Client: The target is a DUF3887 domain-containing protein from Terrisporobacter.

Target sequence: MKKLRLLLMITLGCVMLGGCSSNKLSDDFNEEELKTTTKEVIQRLCNEEYDKIKEMSGKELIDAGVTEKIKEVWEPMAKDLGKFHSFDKEAVVGNGDQATVVIISKFENGNVKFTISYNKDMKLTGFYIK

Starting minibinder: GEEEKEALLKLAKRKYEDFLKNNPGLSAQARSDINVQYELTKKLIEQYDPSDIKAIEKDIEDFVEEMKQIADRYAALQ

A model of the two together, with the target as the first chain:
Amino acid sequence: MKKLRLLLMITLGCVMLGGCSSNKLSDDFNEEELKTTTKEVIQRLCNEEYDKIKEMSGKELIDAGVTEKIKEVWEPMAKDLGKFHSFDKEAVVGNGDQATVVIISKFENGNVKFTISYNKDMKLTGFYIK
Amino acid sequence: GEEEKEALLKLAKRKYEDFLKNNPGLSAQARSDINVQYELTKKLIEQYDPSDIKAIEKDIEDFVEEMKQIADRYAALQ
Repeated sequence: MKKLRLLLMITLGCVMLGGCSSNKLSDDFNEEELKTTTKEVIQRLCNEEYDKIKEMSGKELIDAGVTEKIKEVWEPMAKDLGKFHSFDKEAVVGNGDQATVVIISKFENGNVKFTISYNKDMKLTGFYIK
Repeated sequence: GEEEKEALLKLAKRKYEDFLKNNPGLSAQARSDINVQYELTKKLIEQYDPSDIKAIEKDIEDFVEEMKQIADRYAALQ
């Protein structure tokens, strides 16, 4: 059975009109800050600091109950993955008024791809674990 | 090597384009999320050593599955 993945809709400012897609990162974002913040989120997840992740999350994500769902998805996965080892490949793209970061993270027993989106206030608006 | 890596980048693009072509009923929001995943996948593949063909193949398989999951989520919301 495939693991349940937390796939969240990006709200407000994330809608791209069809036919032609623009993923240029808005000047409101700093790519290195996005990467650093994403690594903080991953480390807090590994330390089971869910309240701190909730503090970093935007209202839309909190209202959707996603921060509670993160614990439900993560803890079974973490049991199988073992200890966190290192961050690996990273990429950033823009999506309208939001930004999306992917970081592959190596664990003792496998790799996890974290995909996290942000609004212009640097609050989480999307969270996906694979 | 480099030839296989370039072929895999073209494969990822073809999978993306074929998925959109075969799913013309996707909402604008679904297509946007799928495009974001495609661009992220492309950027990740570009960072692999050309000898890491199995890792690149896995990322493409994951990307194909991600497109299906995005489409399914938006279908469930509509």

Consultant: Every structure and binding effect here is a computer prediction, with nothing measured.

Client: Following Q47R, how does the binder compare with the starting design, our reference?

Consultant: It is predicted to bind worse. Q47, on the binder's second helix, rests against target K89 and hydrogen-bonds to the backbone of target E90. Arginine keeps that bond but leaves K89 and brings its positive charge near target K35. Lost packing and repulsion probably outweigh the contacts that binder K43 and L44 gain.

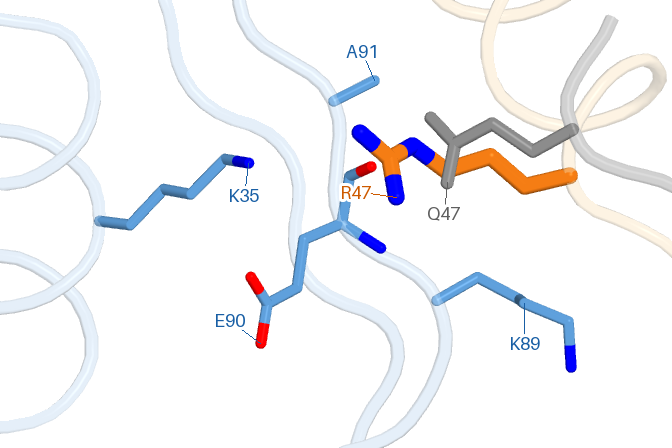
Q47R near target K35, K89 and E90, with the old side chain gray, the new one orange and target residues blue. The close-ups each come from a single predicted structure, whose polar contacts are dashed; the text counts only contacts that most of the models share.

Client: What happens to binding if we go with E39S?

Consultant: It is roughly unchanged in the prediction. On the second helix, glutamate lies against target N23. The smaller serine keeps that contact and adds a hydrogen bond to N23, with no clear benefit, so the reference stays.

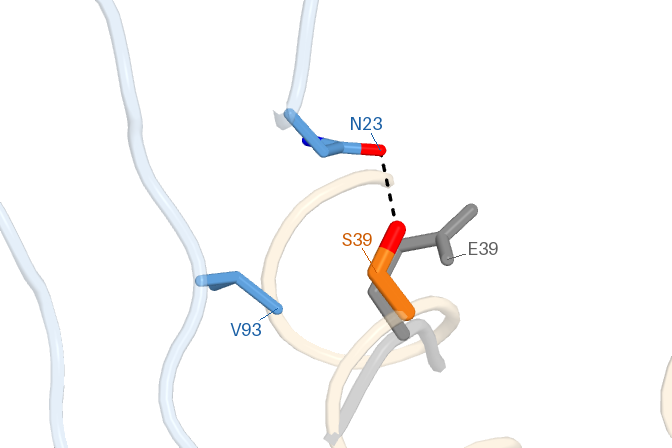
E39S with target N23 and V93.

Client: Would K43Y tighten or loosen the grip on the target?

Consultant: Loosen it greatly, the prediction says. Binder K43, on the second helix, lies across A91 and V93 of a target strand. Tyrosine touches A91 and V92 instead, and binder L40 loses its contact with V92. A rigid ring may fit poorly where a slim, flexible chain lies easily.

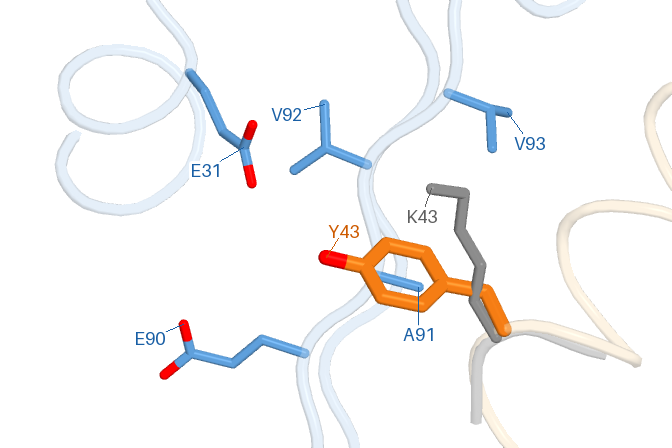
K43Y with target A91, V92 and V93.

Client: How does a candidate with R31L compare with the reference?

Consultant: It is expected to bind comparably. Neither arginine nor leucine makes lasting contact with the target from this second-helix position, which is probably why removing the charge matters little.

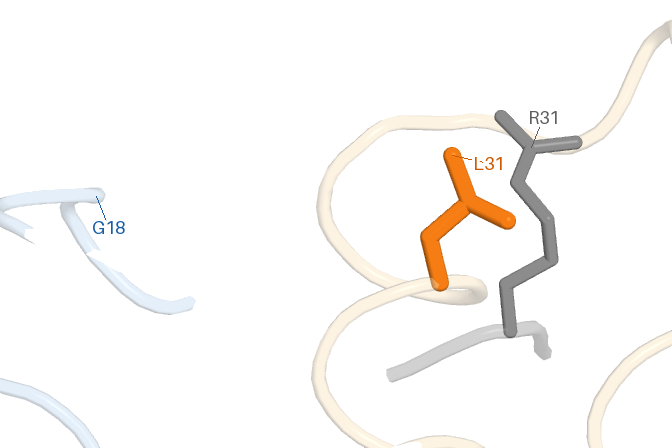
R31L with target G18.

Client: What does A28V do to binding?

Consultant: Nothing much, as modelled. Alanine, early in the second helix, has no stable partner on the target. Valine reaches target V15, and binder R73 picks up target M9, but these additions don't set the candidate apart.

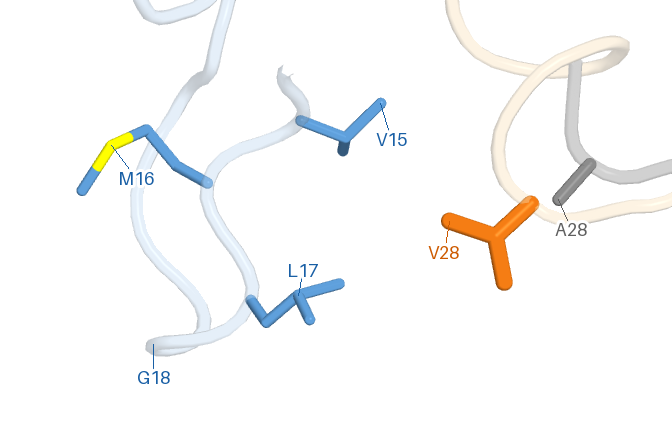
A28V with target V15, M16, L17 and G18.

Client: Would R73L strengthen or weaken the hold?

Consultant: Neither, by the prediction. On the third helix, arginine leans on target L7, while leucine leans on L8. That looks like an even trade of hydrophobic contacts, and we keep arginine.

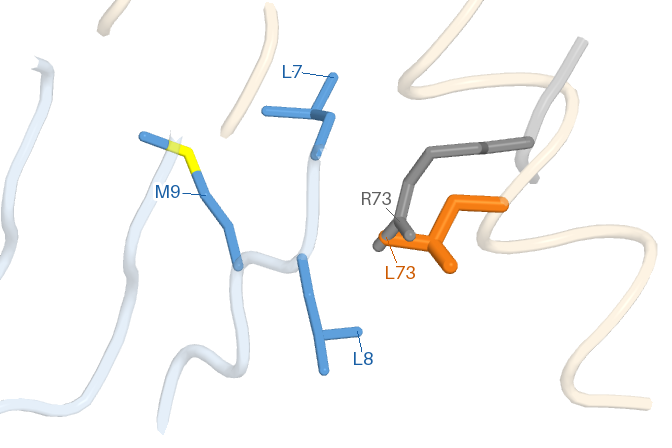
R73L with target L7, L8 and M9.

Client: Following E65Y, how does the binder measure up?

Consultant: Its predicted binding is comparable. E65, on the third helix, only grazes target K130. Tyrosine settles against target L7, and binder K43 gains a hydrogen bond to the backbone of target V92, but binder Q69 loses its bond to target Y128. These may cancel out. The starting design remains the reference.

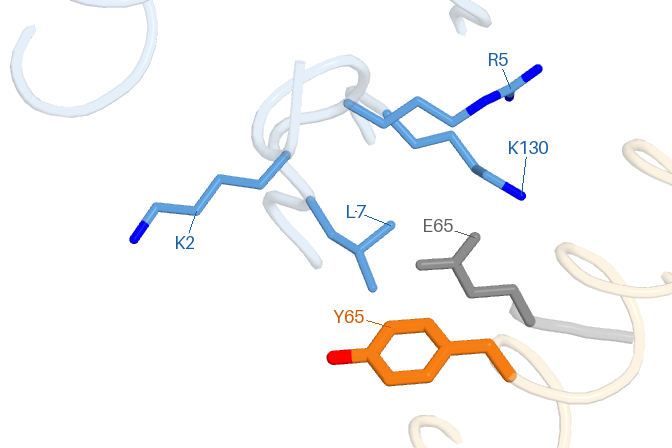
E65Y with target R5, L7 and K130.

Client: What happens if we go with Q69D?

Consultant: Predicted binding improves. Glutamine, on the third helix, touches target R5 and hydrogen-bonds to target Y128. Aspartate gives up R5 but both bonds to Y128 and sits against it, while binder L44 gains contact with target A91. A short, charged side chain may be a better partner for the tyrosine hydroxyl. Q69D joins the reference.

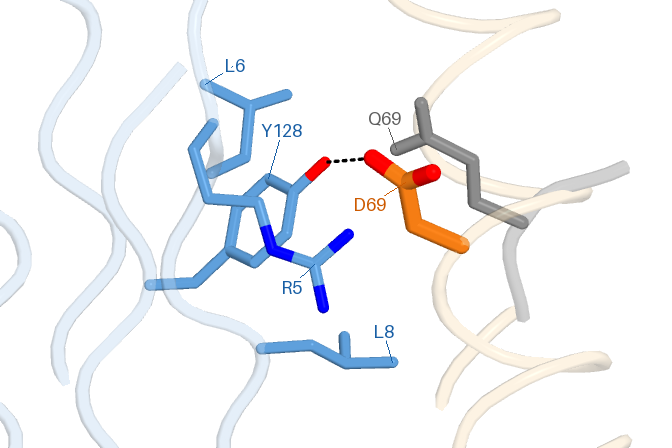
Q69D with target R5, L6, L8 and Y128.

Client: Would L44K tighten or loosen the grip?

Consultant: It is predicted to loosen it sharply. L44, on the second helix, nestles among target K89, A91, V102 and I104. With lysine, the modelled arrangement is too uncertain to read contacts from. The likely problem is a positive charge forced onto a largely hydrophobic patch, beside a target lysine. Leucine stays.

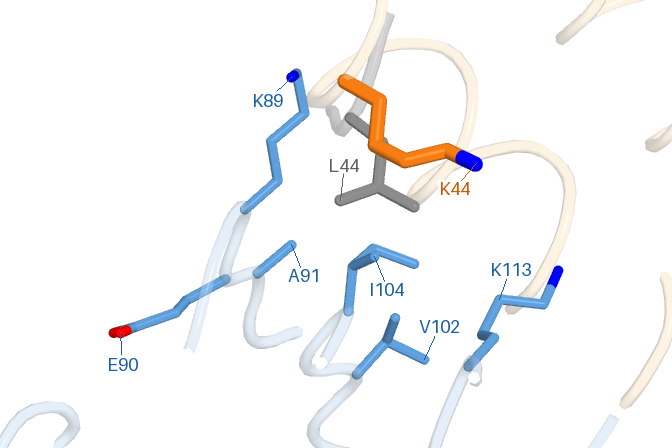
L44K with target K89, A91, V102 and I104.

Client: With R73Y, how does the candidate compare with the reference?

Consultant: It binds better in the prediction. In the current reference, binder R73 contacts target L8, whereas tyrosine spans both L8 and I10. Its broad ring plausibly covers more of this hydrophobic stretch. That would fit the earlier result with leucine, which reaches only L8, though that candidate lacks Q69D. We carry R73Y forward too.

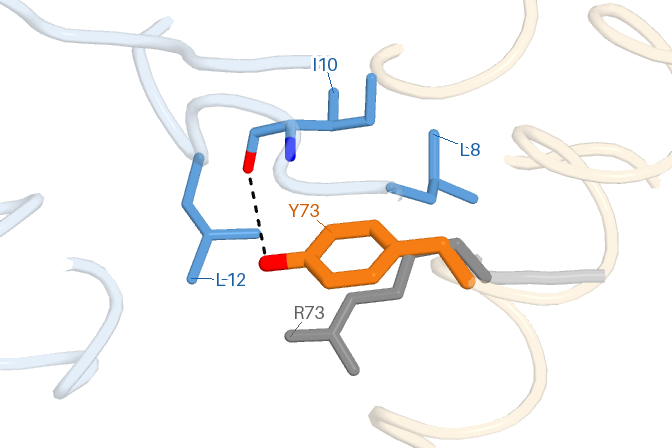
R73Y with target L8, I10 and L12.

Client: What becomes of binding with L44Y?

Consultant: It is computed to get much weaker. Tyrosine keeps target V102 and I104 and hydrogen-bonds to target K113, but abandons leucine's contacts with K89, E90 and A91. Binder K43 gains a hydrogen bond to the target backbone as well, yet the new bonds don't compensate. Taken with the lysine result, this suggests the site needs leucine's shape as well as its nonpolar character.

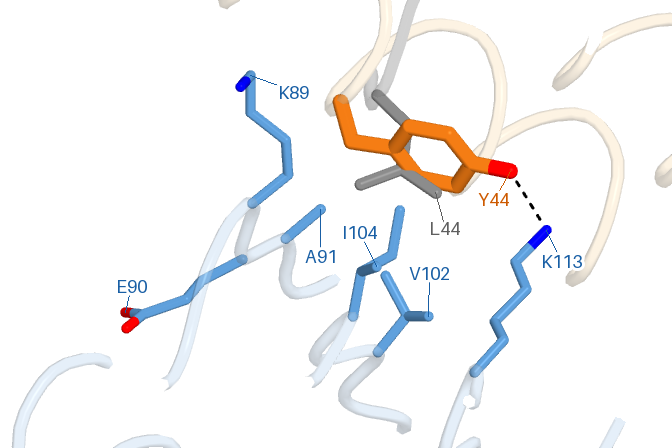
L44Y with target K89, A91, V102, I104 and K113.

Client: Would E39N make the grip tighter or looser?

Consultant: Likely neither, as modelled. Asparagine rests on target N23 just as glutamate does. Binder N35 loses its hydrogen bond to N23, while binder K43 gains one to the backbone of target V92. As with serine, the negative charge at position 39 seems dispensable. The reference is unchanged.

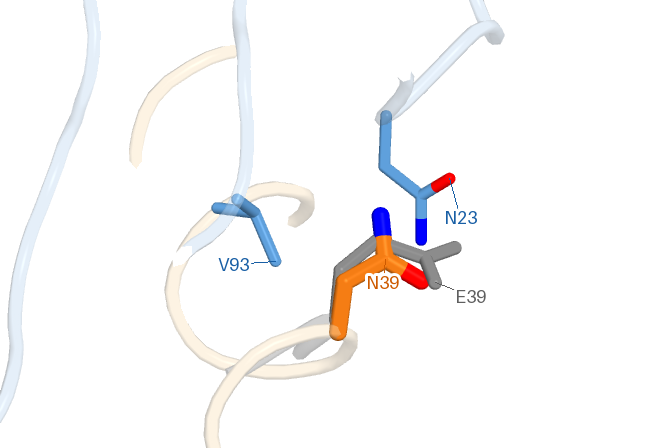
E39N with target N23 and V93.

Client: Following Q29L, how does the binder compare?

Consultant: It is expected to bind about as well. This second-helix position shifts its contact from target V15 to G13. Binder D33 also gains a hydrogen bond to target T11, and binder E65 a salt bridge with target R5. The contacts don't explain why no benefit follows, and we keep glutamine.

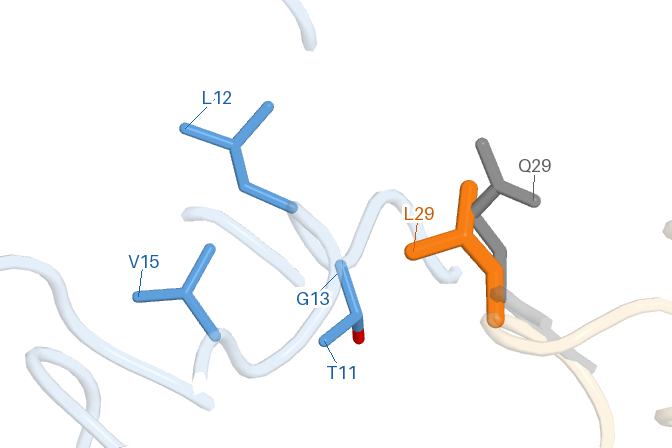
Q29L with target T11, L12, G13 and V15.

Client: What happens to binding with D59M?

Consultant: It improves, according to the prediction. Aspartate, on the third helix, only brushes target I104 and K113. Methionine lies against I104, part of the patch that binder L44 occupies. Replacing a charge with a flexible nonpolar chain probably extends that hydrophobic contact. D59M enters the reference.

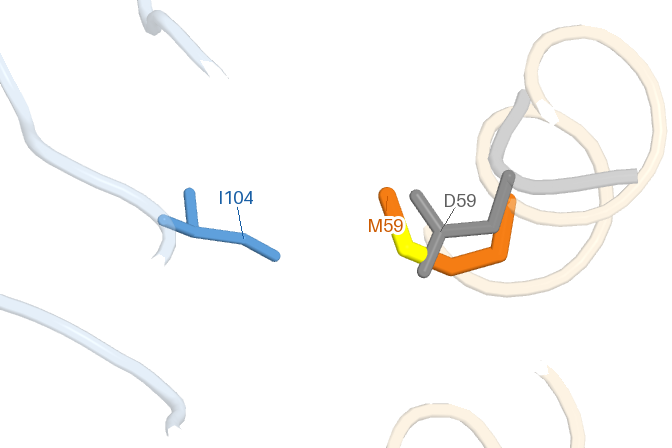
D59M with target I104.

Client: Would Q47A tighten or loosen the hold?

Consultant: Loosen it, in the prediction. Alanine cannot make glutamine's hydrogen bond to the backbone of target E90 and scarcely reaches target K89. Binder L44 picks up contact with E90, but that isn't enough. Since arginine keeps the bond and also fares worse, the fit against K89 may matter in its own right. Glutamine stays.

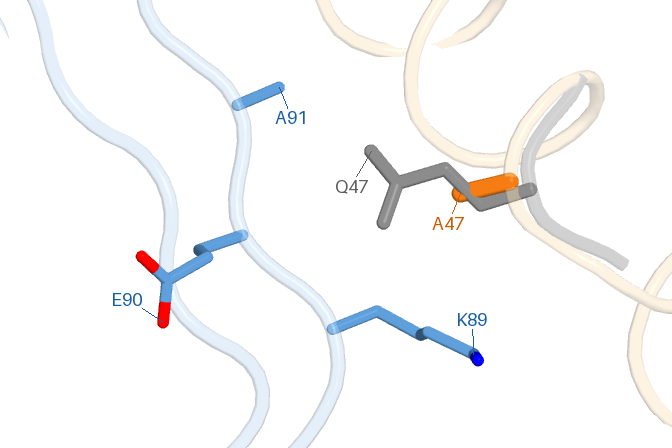
Q47A with target K89, E90 and A91.

Client: After E66R, how does the candidate stand against the reference?

Consultant: It is predicted to bind worse. E66, on the third helix, forms a salt bridge with target K113 and touches target Y128. Arginine keeps Y128 but forfeits the bridge, and binder E65 loses contact with target K130. A positive charge is probably unwelcome near these lysines, so glutamate stays.

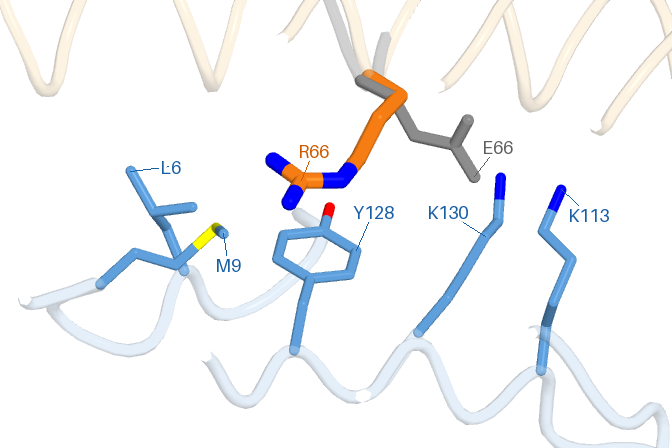
E66R with target K113, Y128 and K130.

Client: Which design comes out best overall?

Consultant: The one combining D59M, Q69D and R73Y, all on the third helix. It is predicted to bind far better than the start, and its interface is modelled with confidence.

Final sequence: GEEEKEALLKLAKRKYEDFLKNNPGLSAQARSDINVQYELTKKLIEQYDPSDIKAIEKMIEDFVEEMKDIADYYAALQ

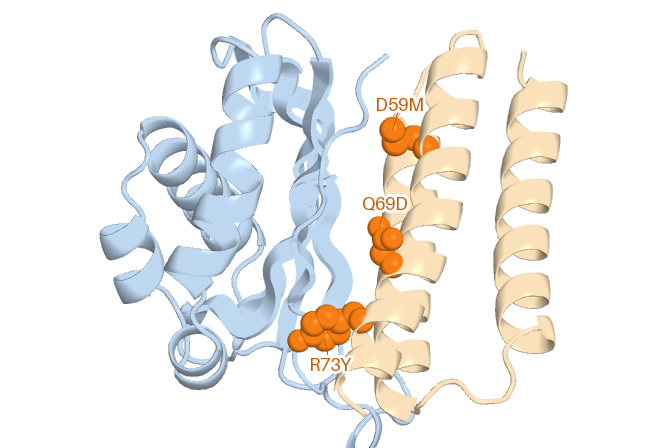
The whole final complex, with the target pale blue, the binder pale orange and the side chains from D59M, Q69D and R73Y as orange spheres.

Client: So what does this target want from a binder?

Consultant: The predictions favor a second helix fitted closely to the target's strands. That means leucine at binder position 44 against target A91, V102 and I104, a slender lysine at 43 across A91 and V93, and glutamine at 47 to meet both K89 and the E90 backbone. Binder L40 shares this surface, though no candidate changes it.

On the third helix, they favor a flexible hydrophobic residue at 59 for target I104, an acidic one at 66 for K113, a short acidic one at 69 for Y128, and an aromatic ring at 73 along L8 to I10.

They argue against lysine or tyrosine at binder position 44, tyrosine at 43, a truncated side chain at 47, and positive charge at 47 or 66. Positions 28, 29, 31, 39 and 65 tolerate the mutations tried without benefiting, so an extra modelled contact is not by itself a reason to expect tighter binding.